Side-chain substitutions in a nanobody against a DUF2750 protein

The target was the DUF2750 domain-containing protein from Pseudomonas morbosilactucae.

Target sequence: MTAHPQKLHNLLQMAPEARLDYFIRKIADFEVVWALVDAQGHLARGLDRSSVPFWPEEAIATLCACGPWQGFSAQPMVVTDFLARCPGLQVEVFPVPDQPGLRPDMAELVQQIREELAQYE

Starting nanobody, numbered sequentially along the chain: QVQLVESGGGSVQAGGSLRLSCAASGSISSLRTMGWFRQAPGKEREGVAALLVRSGLTYYANSVKGRFTVSLDNAKNTVYLQMNSLKPEDTALYYCAASLRLPSYGDVNGPYDYWGQGTQVTVSA

Co-folded model of the target and the binder:
Amino acid sequence: MTAHPQKLHNLLQMAPEARLDYFIRKIADFEVVWALVDAQGHLARGLDRSSVPFWPEEAIATLCACGPWQGFSAQPMVVTDFLARCPGLQVEVFPVPDQPGLRPDMAELVQQIREELAQYE
Amino acid sequence: QVQLVESGGGSVQAGGSLRLSCAASGSISSLRTMGWFRQAPGKEREGVAALLVRSGLTYYANSVKGRFTVSLDNAKNTVYLQMNSLKPEDTALYYCAASLRLPSYGDVNGPYDYWGQGTQVTVSA
């Protein structure tokens, strides 16, 4: 599945707000979110150790397994499990190697995802 | 409102292969998960494999991982279970199941709303 090198390049160059919008649309469409986990299954943490990064696609998450997350692997999470975790979590949405992701208000993020999911029902 | 019809069961010697099919019909556009269960005589029904419809992601019970493959043909609304390297302990009645819900990833026993009638698989030594 390497037919997307230009797509990945374009996504990595998007502004954080556009990456948030893409994340919401993509995970609502596919009903899966991607995290990075270490060999023990622990979720990656942001640089401040208070947020957890998530990505819309496996290939993107895998590309971001570098620097502080070197050796981490992409792990899927169904969108309903993701939403159930959100009350206890600060998400960093779609960080890329050169730029951090947004850290949205979690109640707003959950609402936006639920609204997007409703369009696919 | 959803009907599931399995086929492809039969008898095979250990080491052999079978491919099960499950045709889905009715109000299928809202299905989120499809999977396979099995029940051997005197045992509880157990999840074998599952597929998330929109992403195509699959997951398996440890006892069949590497030997069984679940797949979906969206054009035919049919889910398959390819069973390779069959063992006598795989002998069971195999059920197709479908859900309007998403289970936790990796949970082959997640809740299912619709069930087929089952197709028998018998593996002789």

All structures and binding outcomes described here were predicted by computer, not measured.

Mutant 1. The CDR2 substitution p.Arg54Gly was predicted to diminish binding greatly. In the starting nanobody, Arg54 formed a salt bridge with target Asp29, hydrogen-bonded to its backbone, and lay against target Phe30, Glu31 and Tyr120. With glycine, the nanobody could not be placed reliably, probably because a long, positive side chain had anchored it to this acidic patch. The starting design remained the baseline, the best design so far.

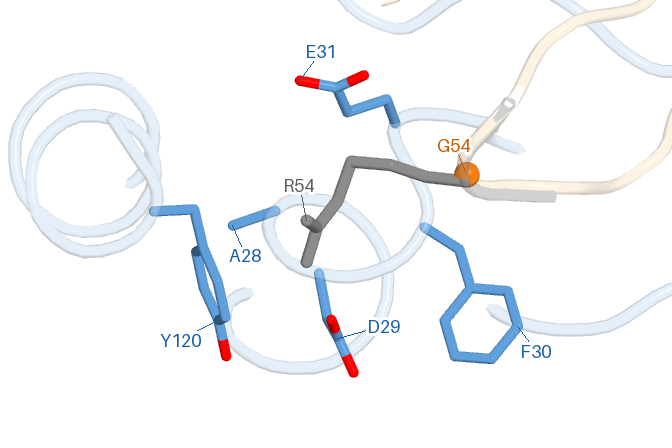
The p.Arg54Gly mutant laid onto the earlier pose, with the old side chain gray, the new residue orange, and target Ala28, Asp29, Phe30, Glu31 and Tyr120 blue. In every panel, a dashed line is a polar contact in that particular model; the description keeps to bonds found in a majority of the models.

Mutant 2. With p.Ser55Val, also in CDR2, predicted affinity decreased sharply. Serine had rested against target Val32, and the mutant had no dependable binding orientation. Although valine might seem a natural partner for another valine, its branched side chain may have been too bulky here. Ser55 was kept.

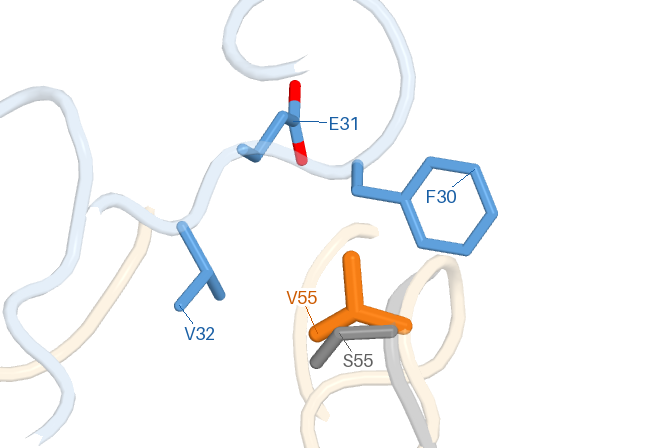
The p.Ser55Val mutant laid onto the earlier pose, beside target Phe30, Glu31 and Val32.

Mutant 3. In CDR3, p.Leu102Thr was far inferior to the baseline by the score. Leucine had packed against target Glu31 and Val78, whereas threonine left the placement of the nanobody uncertain. Being shorter and more polar, it presumably could not cover the same surface, and the substitution was discarded.

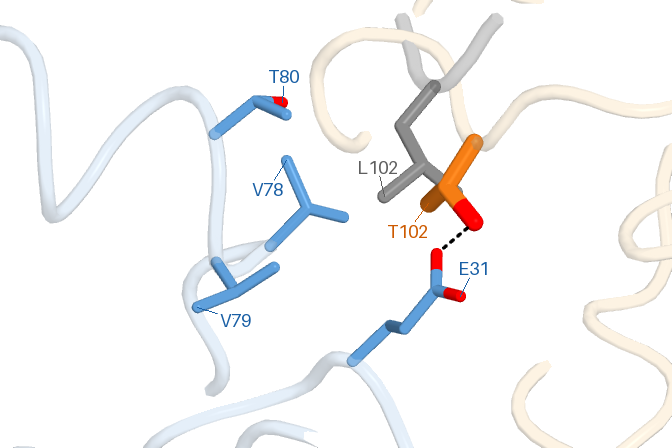
The p.Leu102Thr substitution with target Glu31, Val78, Val79 and Thr80.

Mutant 4. The CDR1 substitution p.Thr33Asn was predicted to boost binding. Neither threonine nor asparagine touched the target consistently, and elsewhere the nanobody's Ser55 lost its contact with target Val32. The contacts therefore did not explain the gain. Asn33 was carried forward into the new baseline.

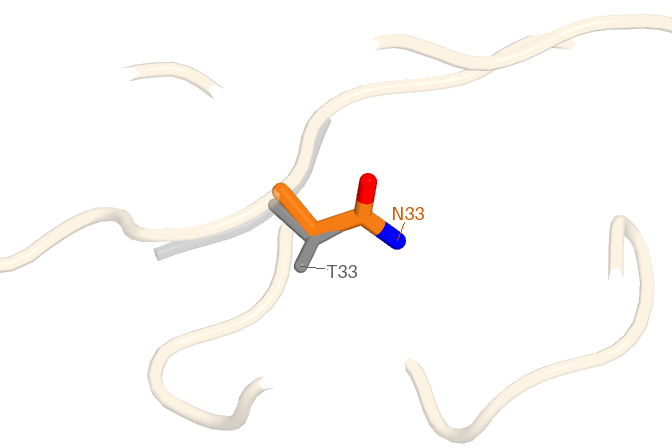
The p.Thr33Asn substitution, with no target residue near enough to be drawn.

Mutant 5. Introducing p.Ser104Tyr into CDR3 caused a large decrease in predicted affinity. Serine had hydrogen-bonded to target Asp81, while tyrosine only grazed that residue and Thr80. The surrounding loop changed partners too: nanobody Leu102 traded target Val78 for Thr80, the backbone of nanobody Pro103 gained a hydrogen bond to that threonine, and nanobody Tyr105 left target Pro76. The large ring seemed to have displaced the loop, and the baseline kept serine.

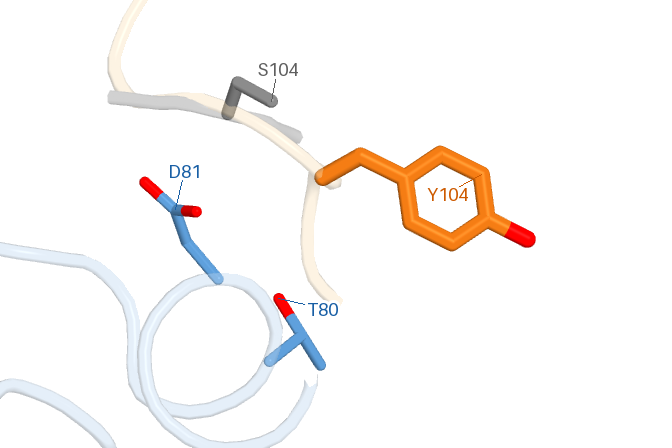
The p.Ser104Tyr substitution with target Thr80 and Asp81.

Mutant 6. The CDR2 mutant p.Leu57Glu was greatly inferior by the score. Leucine had sat on a hydrophobic patch formed by target Val32, Trp34 and Pro76, and no convincing complex emerged with glutamate. A likely reason was the cost of stripping water from a carboxylate against a largely nonpolar surface. Leu57 stayed.

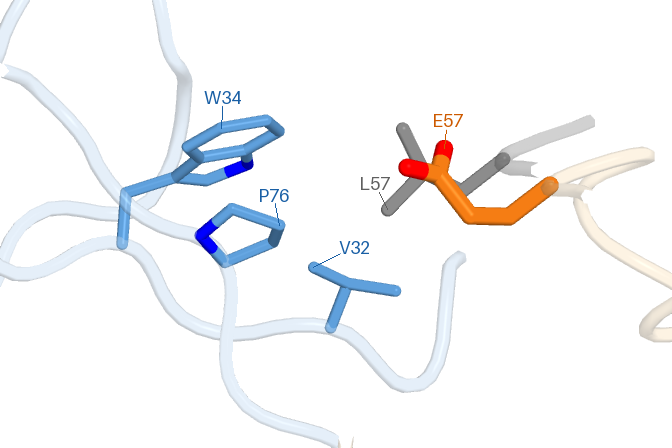
The p.Leu57Glu substitution with target Val32, Trp34 and Pro76.

Mutant 7. With p.Leu52Tyr in CDR2, predicted affinity increased. Leucine had only brushed target Val32 and Val78, but tyrosine packed against both. Its longer, flat side chain probably filled space that leucine left open, giving the two valines a broader surface to meet. Tyr52 joined Asn33 in the baseline.

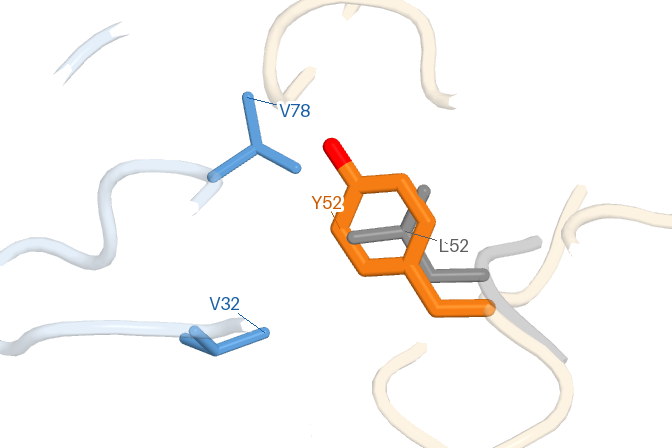
The p.Leu52Tyr substitution with target Val32 and Val78.

Mutant 8. The CDR3 substitution p.Pro103His was superior to the baseline by the score. Proline and histidine each made only glancing contact with target Val78, so the interface offered no clear explanation. Replacing proline frees the backbone and may have let the loop settle differently, though that was conjecture. The baseline now carried Asn33, Tyr52 and His103.

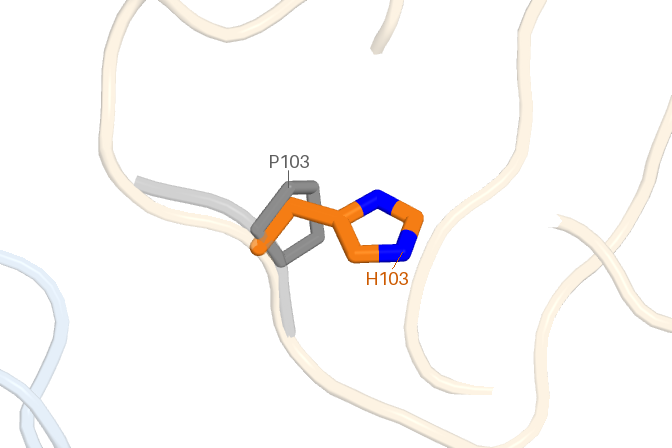
The p.Pro103His substitution, with no target residue close enough to appear.

Mutant 9. At the next CDR3 position, p.Ser104Lys was predicted to diminish binding. Serine's hydrogen bond to target Asp81 gave way to simple packing, and no salt bridge formed despite the opposite charges. Lysine was perhaps too long to put its amino group where the short serine had put its hydroxyl. The substitution was not retained.

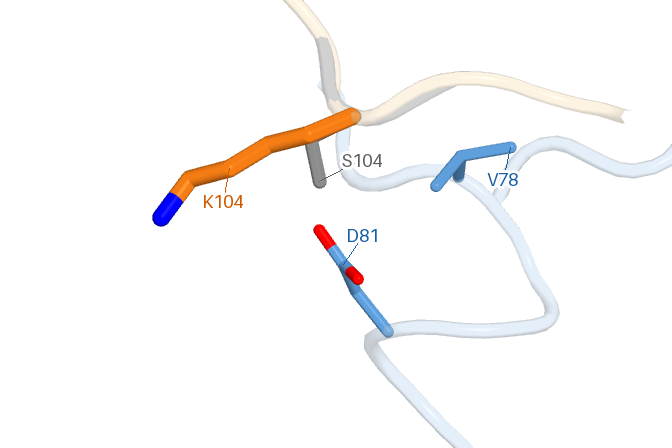
The p.Ser104Lys substitution with target Val78 and Asp81.

Mutant 10. With p.Ser104His at the same site, predicted affinity decreased steeply. Histidine preserved a hydrogen bond to target Asp81 and also packed against it. Across the interface, however, nanobody Tyr52 lost target Val32, while nanobody Arg54 and Ser55 picked up target Phe30 and Val32, respectively. Together with the tyrosine and lysine results, this suggested that small size mattered here as well as hydrogen bonding. Ser104 again remained.

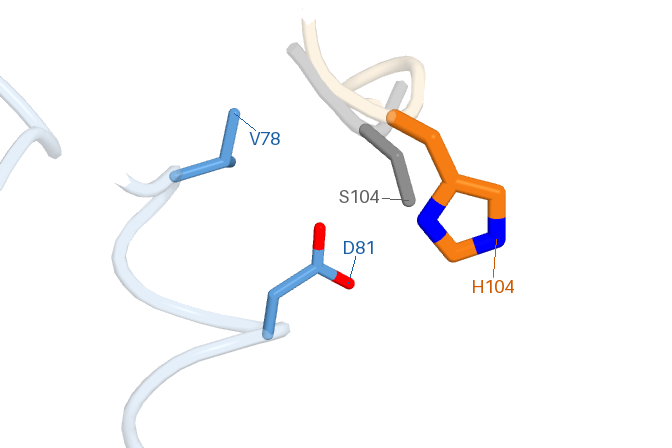
The p.Ser104His substitution with target Val78 and Asp81.

Mutant 11. The CDR3 substitution p.His103Phe was inferior by the score. Phenylalanine, like histidine, scarcely reached target Val78, and nanobody Arg54 gained a contact with target Phe30. Neither observation accounted for the decline, although the result implied that an aromatic ring alone was not the source of histidine's advantage. His103 was kept.

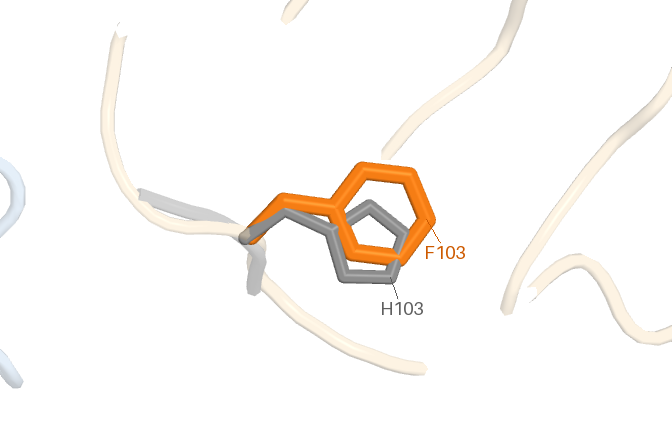
The p.His103Phe substitution, with no target residue within drawing distance.

Mutant 12. Back in CDR2, p.Arg54Tyr decreased predicted affinity. Tyrosine still lay against target Glu31, but lost both the salt bridge and the backbone hydrogen bond to target Asp29, along with the contact to target Tyr120. Compared with the earlier glycine, a large neutral side chain apparently replaced some of arginine's packing, yet neither could supply its charge. The baseline retained Arg54.

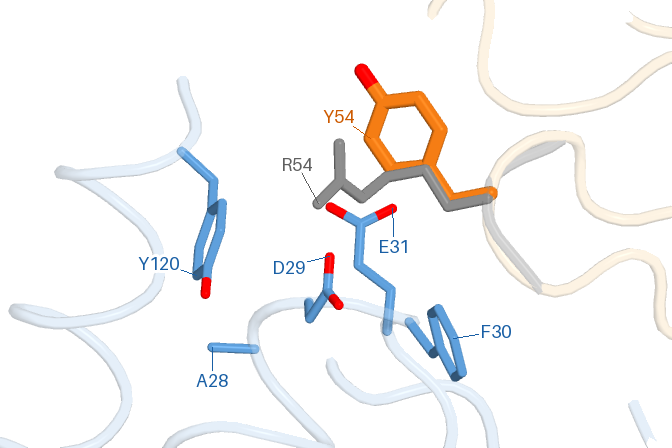
The p.Arg54Tyr substitution with target Ala28, Asp29, Phe30, Glu31 and Tyr120.

Mutant 13. The neighboring substitution p.Ser55Asp was predicted to diminish binding severely. In this baseline serine rested on target Phe30, and with aspartate the nanobody found no well-defined position. Repulsion from target Asp29 and Glu31 may have contributed, but since neutral valine had also fared badly, limited room was a plausible shared cause. The baseline was unchanged.

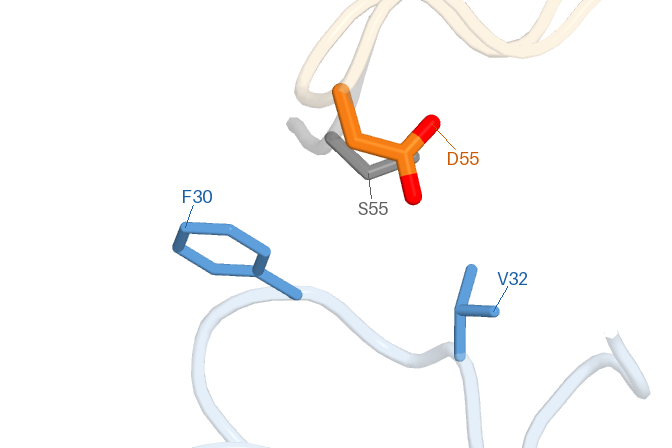
The p.Ser55Asp substitution with target Phe30 and Val32.

Mutant 14. In CDR3, p.Leu102Pro proved far inferior by the score. Proline maintained leucine's contact with target Val78 but not the one with Glu31. Nanobody Tyr52 also gave up target Val32 to nanobody Ser55, and nanobody Arg54 gained target Phe30. As with threonine, the shorter side chain seemed unable to span the surface that leucine covered, and Leu102 stayed.

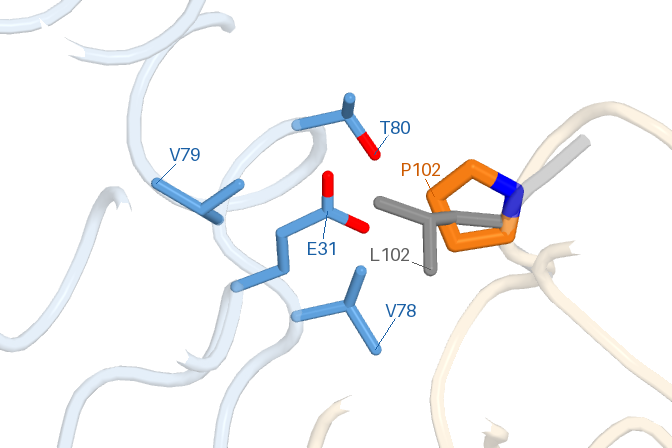
The p.Leu102Pro substitution with target Glu31, Val78, Val79 and Thr80.

Mutant 15. The CDR2 substitution p.Tyr52Asn brought a large decrease in predicted affinity. Where tyrosine had packed against target Val32 and Val78, asparagine merely skimmed Val78, and nanobody Ser55 shifted from target Phe30 to Val32. Alongside the leucine comparison, this suggested that the valines were best covered by a large side chain with ample nonpolar surface. Tyr52 was retained.

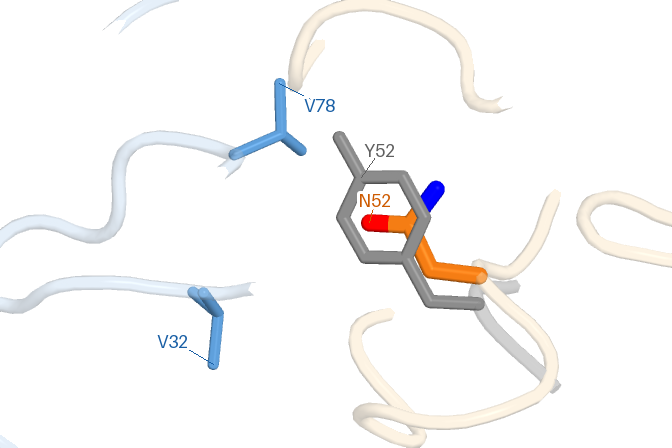
The p.Tyr52Asn substitution with target Val32 and Val78.

The best design overall was mutant 8, which carried p.Thr33Asn + p.Leu52Tyr + p.Pro103His. It was far superior to the starting nanobody by the score, and its interface was predicted with confidence.

Final sequence: QVQLVESGGGSVQAGGSLRLSCAASGSISSLRNMGWFRQAPGKEREGVAALYVRSGLTYYANSVKGRFTVSLDNAKNTVYLQMNSLKPEDTALYYCAASLRLHSYGDVNGPYDYWGQGTQVTVSA

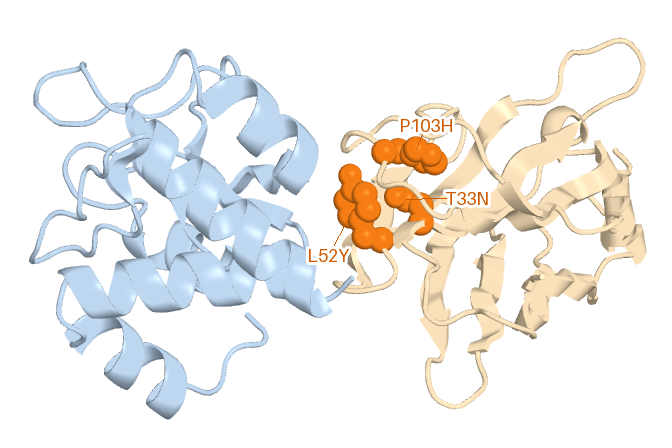
The whole final complex, with the target pale blue, the nanobody pale orange, and the side chains that differ from the start as orange spheres.

Taken together, the predictions favored a binder that covered the target's hydrophobic surface with substantial nonpolar or aromatic side chains. Nanobody Tyr52 lay on target Val32 and Val78, Leu57 on target Val32, Trp34 and Pro76, and Leu102 on target Glu31 and Val78. The acidic residues around this surface were best met by specific polar partners: a long, positive Arg54 for target Asp29 and a small, hydrogen-bonding Ser104 for target Asp81. Nanobody Arg32 formed a salt bridge with target Glu31, and nanobody Tyr105 touched target Pro76, though neither position was varied.

The predictions also preferred a small serine at nanobody position 55, and Asn33 and His103 for reasons the contacts did not reveal. They disfavored acidic side chains at binder positions 55 and 57, valine at 55, larger residues at 104, shorter ones at 52 and 102, and loss of the arginine at 54.